# Fitting a minibinder to a strand edge of a DUF306 protein

The exposed edge of a β-sheet offers backbone groups that can hydrogen bond with water as readily as with another protein. On this target, a bacterial DUF306 domain-containing protein, many of the surrounding side chains are polar too, so a binder has to repay the cost of displacing that water.

Target sequence: MRIKFILASLLLISFAASGTPPPLAGVVWQWHGSKYGNDTQAKPDDPTHYSLQLKKDGSVAARLDCNRGSGKWEESDGHKLKVEILTSTRAMCAPSSLDGKFTKDLAAVQSYLFKGGELYLQLKYDSGVMRFAKP

Starting minibinder, 70 residues: MSADEREFYRLMERYAETGDLRDLQRAADALARILRDAAGRRYVYIEFDPDHPEAAYDLFADLFREYLDQ

Backbone model:
Amino acid sequence: MRIKFILASLLLISFAASGTPPPLAGVVWQWHGSKYGNDTQAKPDDPTHYSLQLKKDGSVAARLDCNRGSGKWEESDGHKLKVEILTSTRAMCAPSSLDGKFTKDLAAVQSYLFKGGELYLQLKYDSGVMRFAKP
Amino acid sequence: MSADEREFYRLMERYAETGDLRDLQRAADALARILRDAAGRRYVYIEFDPDHPEAAYDLFADLFREYLDQ
Repeated sequence: MRIKFILASLLLISFAASGTPPPLAGVVWQWHGSKYGNDTQAKPDDPTHYSLQLKKDGSVAARLDCNRGSGKWEESDGHKLKVEILTSTRAMCAPSSLDGKFTKDLAAVQSYLFKGGELYLQLKYDSGVMRFAKP
Repeated sequence: MSADEREFYRLMERYAETGDLRDLQRAADALARILRDAAGRRYVYIEFDPDHPEAAYDLFADLFREYLDQ
């Protein structure tokens, strides 16, 4: 009498813990300024003029003071983030505009973190940090 | 509907059907004229990367929709 053991293959489905990190995508983030490693900063008078929305489809919508931009973003392991503005309007903003600084900082984004419900974008080579808040 | 508005809409539809970047560039030029006339700004043009036409198409559609909603 042979007893046949039925080997039930237990398929180990590894669910990555879908922890609930703060929502990076969907929110229209308003820029409240950048602090740089040389003890300088850029601080907008009106954060509503400088915004970043990372859409769930991988696209970007940005307000660049008097201009508008669009592009793409990618997230990867370790809170790495790349933001690219690929199309924009080119109107002359006021002389005091920070549109150039904001655009330059976005191109240098390397990673992100959340702190106190705010979004911090860390710039390449530890050169600075952009701070964003919800509307 | 103005002549530039009709031209912009036609060029966007033709680009969506054909993928011809020349139509997308012409749509950019028409949209820049529309926005300059509406905003009264002196120097408005649109810069896009031809390697990423989807970003340009999305921005143009968004800007035109917002313009029509004003």

All structures and binding effects described here are model predictions, and experiments might show something different.

In the starting complex, the binder's strand pairs with that edge, with binder Tyr45, Glu47 and Asp49 making backbone hydrogen bonds to target Arg90, Ser88 and Leu86, respectively. The binder's third helix lies across the adjoining sheet face. Each variant adds a mutation to the template, meaning the best binder design so far.

## The paired strand

Binder Tyr45 lies against target Arg90 as well as bonding to its backbone. What happens when Y45A removes the ring?

The mutation is predicted to weaken binding, and the template stays as it is. Ala45 keeps the backbone hydrogen bond but loses the packing, which suggests that a ring laid along the arginine adds something beyond strand pairing.

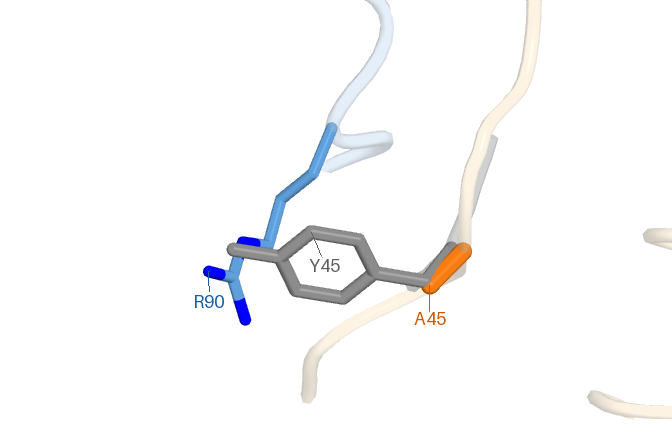
Y45A beside target Arg90, with the old side chain in gray, the new one in orange and the target in blue. In every panel, a dashed line is a polar contact in that particular model; the description keeps to bonds found in a majority of the models.

Farther along the strand, binder Phe48 rests on target Thr87. How does F48M fare, with a flexible thioether replacing the ring?

Methionine is predicted to strengthen binding, and this variant becomes the template. Met48 still meets Thr87, while binder Asp49 gains packing against target Leu86. The more adaptable side chain may let this end of the strand settle closer.

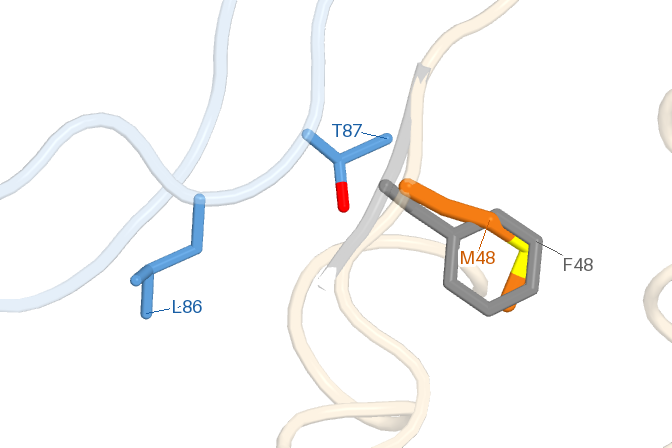
F48M with target Leu86 and Thr87.

## Where helix and strand meet the sheet

Leu59, on the binder's third helix, covers target Arg68, Gly69, Thr87 and Ser88. Does exchanging it for its isomer, L59I, matter?

The exchange is predicted to weaken binding, so leucine stays. Ile59 reaches target Ser70 in place of Ser88 and retains the other contacts. Since size and hydrophobicity hardly change, the likely cause is shape: isoleucine branches nearer the backbone and is also less comfortable in a helix.

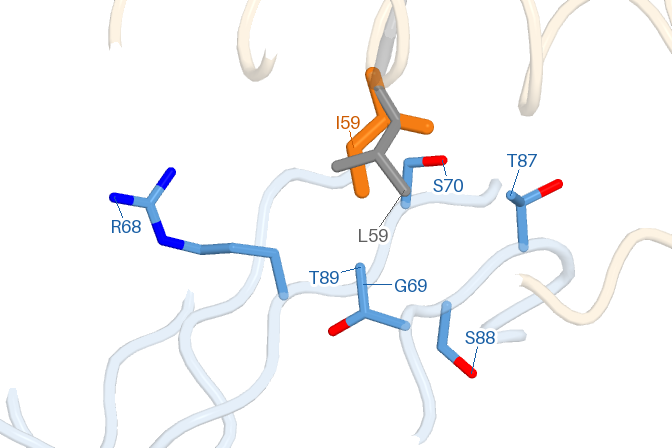
L59I over target Arg68 to Ser70 and Thr87 to Thr89.

Next along the helix, binder Phe60 only grazes target Thr87. What follows from making it polar with F60Q?

This variant is predicted to weaken binding greatly and is dropped. Gln60 has no lasting target contact, binder Met48 leaves Thr87, and binder Asp49 loses its backbone bond and packing with target Leu86. New contacts from binder Glu47 and Ala55 to Thr87 apparently do not compensate. Phe60 probably supports the interface from behind, holding helix and strand together.

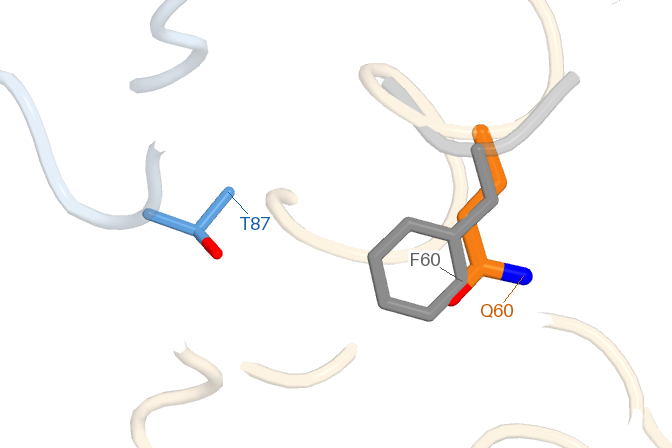
F60Q near target Thr87.

In the template's strand, Ile46 makes light contact with target Thr87, Ser88 and Thr89. What is the effect of shortening it by a carbon with I46V?

Valine is predicted to weaken binding sharply, and Ile46 is retained. Val46 still brushes Thr87 and Ser88, but binder Met48, Asp49 and His52 lose packing with target Thr87, Leu86 and Lys72, although binder Arg41 gains a hydrogen bond to the backbone of target Cys66. The missing carbon may help seat the whole strand.

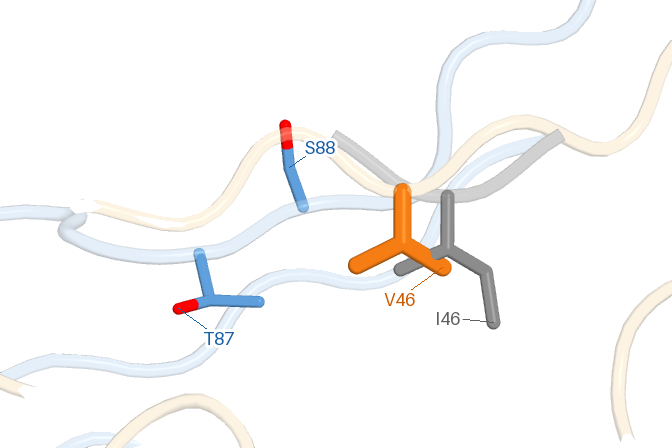
I46V with target Thr87 and Ser88, the old binder superimposed on the new pose.

On the helix, binder Ala56 sits against target Thr87 and hydrogen bonds to it through its own backbone. How does the amide side chain of A56N suit this polar neighbor?

The mutation is predicted to weaken binding by a wide margin, so alanine remains. Asn56 does hydrogen bond to Thr87, but binder Met48 loses its contact there and binder Asp49 unpairs from target Leu86. A larger residue plausibly wedges the end of the strand away.

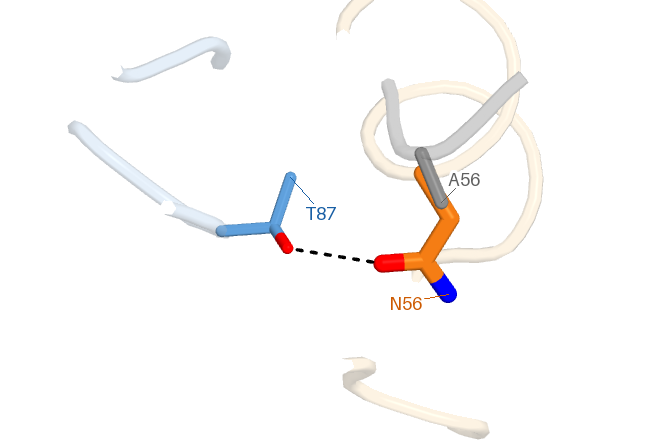
A56N next to target Thr87.

Binder Leu59 spans target Arg68, Gly69, Thr87 and Ser88 with an aliphatic side chain. What does the aromatic ring of L59F do in its place?

Phenylalanine is predicted to weaken binding and is not kept. It retains those contacts and adds target Ser70, yet the backbones of binder Ala55 and Ala56 lose their hydrogen bonds to target Ser70 and Thr87, and binder Met48 slips off Thr87. The ring may prop the helix too far from the sheet.

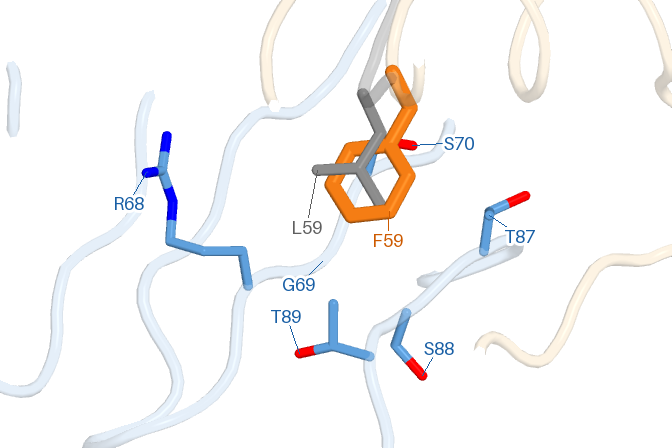
L59F facing target Arg68 to Ser70 and Thr87 to Thr89.

Binder Asp62, also on the helix, just reaches target Lys55 and Arg68. Does removing its charge through D62T make a difference?

Binding is predicted to stay about the same, and the template is unchanged. Thr62 only skims Arg68, and binder Asp49 loses packing with target Leu86. Such a loosely engaged carboxylate seems to contribute little.

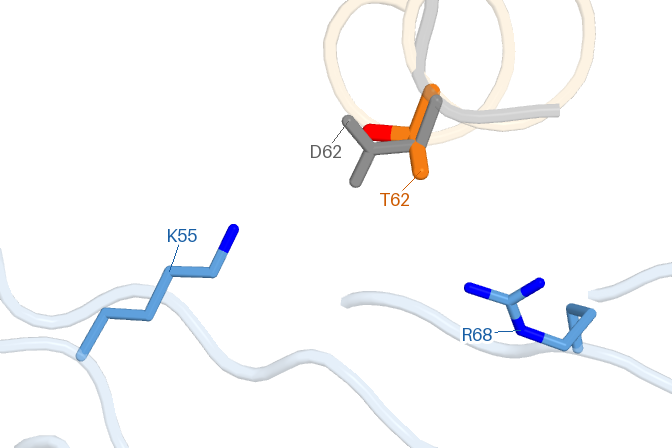
D62T with target Lys55 and Arg68.

The target residues that binder Ile46 lightly touches, Thr87, Ser88 and Thr89, all carry hydroxyls. What if I46T gives this strand position one too?

The variant is predicted to weaken binding severely and is set aside. Thr46 fits more closely against Thr87 and Ser88, but target Arg90 loses its packing with binder Tyr45 and Glu47 and its salt bridge to the latter. Together with the valine result, this suggests that isoleucine's full hydrophobic bulk positions the strand.

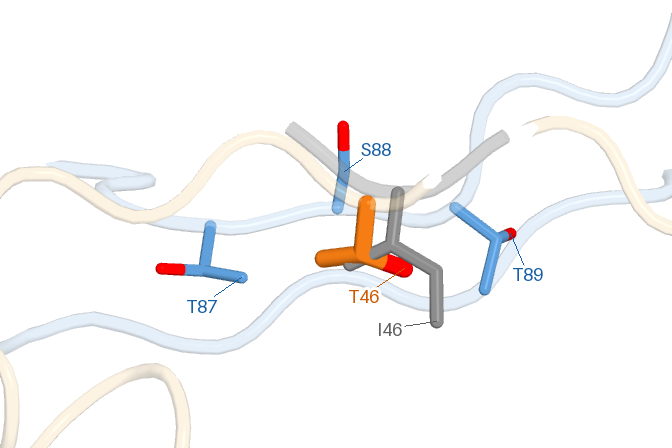
I46T alongside target Thr87, Ser88 and Thr89.

## The rim and beyond

Asp58, on the binder's third helix, makes glancing contact with target Ser59. How does reversing its charge with D58R play out?

Arginine is predicted to strengthen binding and joins Met48 in the template. Arg58 forms a salt bridge with target Asp57 and lies against Ser59, while binder Ala55 and Leu59 gain packing with target Ser70. Some packing at target Gly69 and Leu86 is lost, but replacing a like charge near Asp57 with an opposite one probably outweighs that.

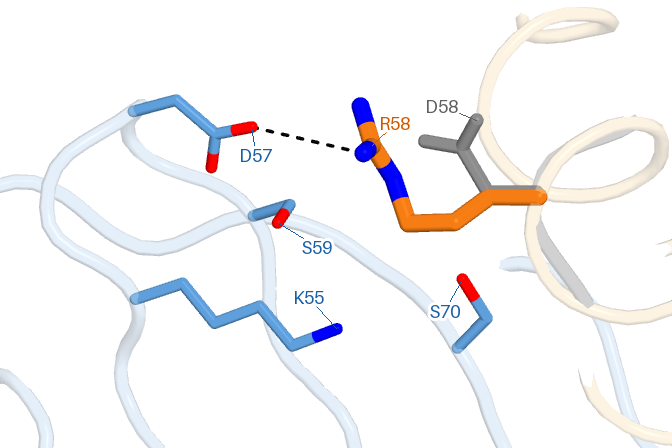
D58R with target Lys55, Asp57, Ser59 and Ser70, the old binder superimposed on the new pose.

Binder Ala3, at the start of the first helix, has no persistent contact with the target. What does A3P change?

It is predicted to leave binding essentially unaltered and is not carried forward. Pro3 also stays clear of the target, and the first turn of a helix generally tolerates proline.

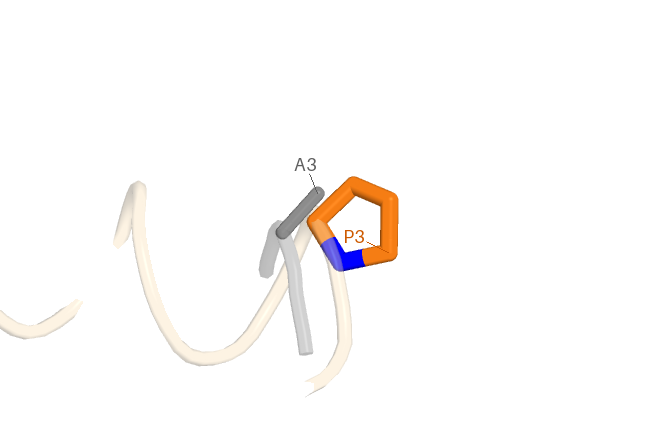
A3P, with no target residue near enough to draw.

Binder Asp62 lies within the third helix, in faint contact with target Lys55 and Arg68. How does proline behave here, in D62P?

Here it is predicted to weaken binding, so Asp62 stays. Pro62 makes no stable target contact, and binder Ala55 and Leu59 lose their packing with target Ser70 as Leu59 regains target Gly69. Because threonine is tolerated at this position, helix distortion is a likelier cause than the lost charge.

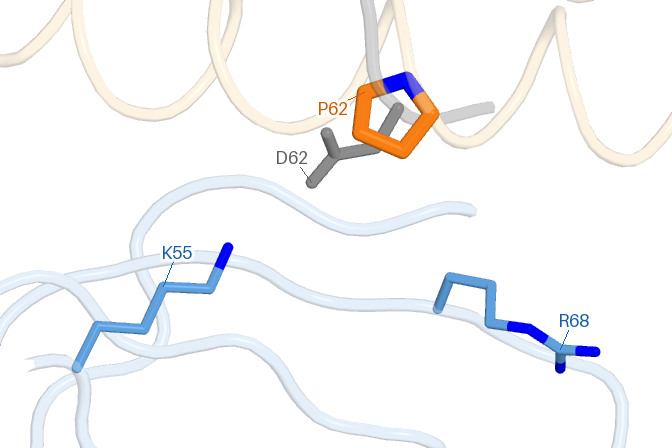
D62P near target Lys55 and Arg68.

## The loop and the helix face

In the loop leading into the strand, binder Val44 nestles against target Ala91. What comes of lengthening it with V44L?

Leucine is predicted to strengthen binding greatly, and the template now carries it. Leu44 has the same partner, Ala91, while binder Leu59 trades target Ser70 for Gly69. The longer side chain may cover the alanine more fully, though the contacts alone do not explain so large a gain.

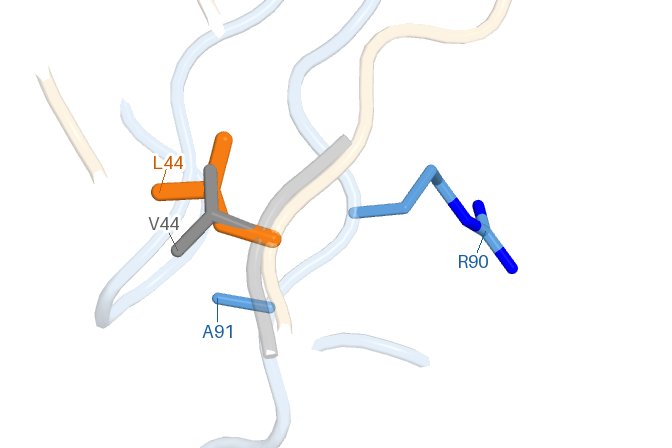
V44L beside target Arg90 and Ala91.

Binder Asp62 remains at the limit of its reach to target Lys55 and Arg68. Does D62E, which extends the same charge farther from the helix, alter the outcome?

No appreciable change in binding is predicted, and the template keeps aspartate. Glu62 nevertheless forms salt bridges with both residues, and binder Arg41 comes to rest on target Cys66. These ion pairs may only just repay the cost of shedding water and immobilizing flexible side chains.

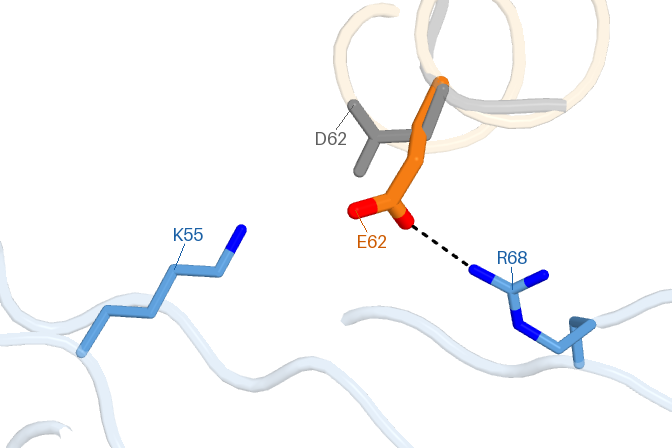
D62E facing target Lys55 and Arg68.

On the same helix, binder Arg58 pairs with target Asp57 and leans on target Ser59. What happens when R58W substitutes a broad, neutral ring?

Tryptophan is predicted to weaken binding, leaving arginine in place. Trp58 finds no consistent partner on the target, although binder Arg41 gains contact with target Cys66. This position appears to benefit from complementary charge more than from bulk.

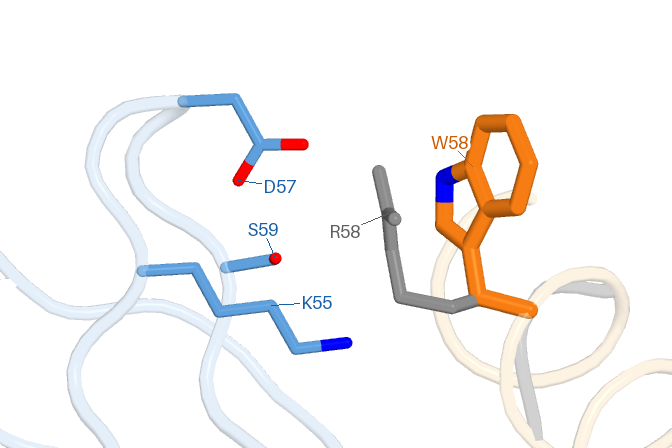
R58W with target Lys55, Asp57 and Ser59.

Binder Leu59 touches the positively charged target Arg68, along with Gly69, Thr87 and Ser88. How does an acid fare there, in L59D?

The mutation is predicted to weaken binding drastically and is discarded. The variant cannot be placed reliably on the target, so its contacts are unknown. Burying a short carboxylate in place of leucine probably costs far more than the arginine could return.

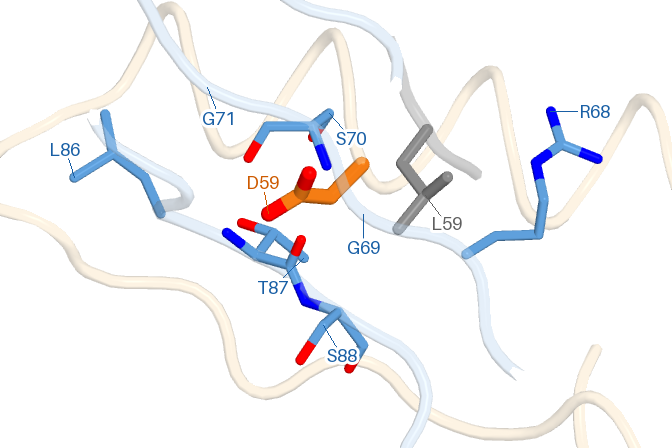
L59D overlaid on the template's pose, with target Arg68 to Gly71 and Leu86 to Ser88.

Back in the loop, binder Leu44 covers target Ala91. What is the result of L44Q, which offers similar size with a polar tip?

Glutamine is predicted to weaken binding greatly, so Leu44 stays. Gln44 only brushes target Arg90, Ala91 and Met92, while binder Leu59 picks up target Ser70. Comparing valine, leucine and glutamine suggests that this position needs both reach and a nonpolar surface.

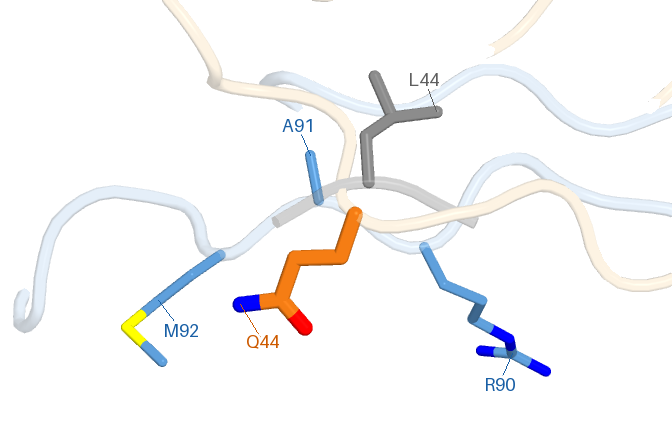
L44Q near target Arg90, Ala91 and Met92.

## The whole interface

The best design combines V44L, F48M and D58R, which together are predicted to strengthen binding greatly over the start, and its interface is modelled with confidence.

Final sequence: MSADEREFYRLMERYAETGDLRDLQRAADALARILRDAAGRRYLYIEMDPDHPEAAYRLFADLFREYLDQ

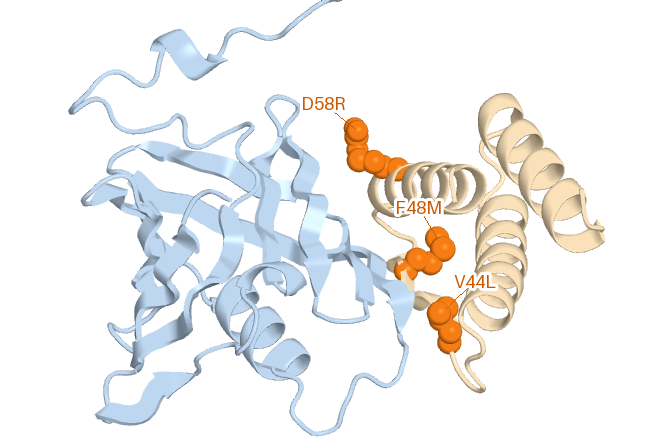
The final complex, with the target in pale blue, the binder in pale orange and the mutated side chains as orange spheres.

The predictions favor a binder strand that pairs through positions 45, 47 and 49 with target Arg90, Ser88 and Leu86, with binder Tyr45 and Glu47 also packing against that arginine. Around it they favor closely fitted nonpolar side chains: binder Leu44 on target Ala91, binder Met48 on target Thr87, and binder Leu59 over target Gly69 and its neighbors. Binder position 56 does better with a small alanine, and binder Ile46 and Phe60 are worth preserving despite modest target contact, probably as supports.

At the rim, the predictions favor arginine at binder position 58, facing target Asp57, whereas charge at binder position 62 makes little difference. They argue against polar replacements at binder positions 44, 46, 56, 59 and 60, against trimming Tyr45 or Ile46, against reshaping Leu59, and against proline within the helix that crosses the sheet.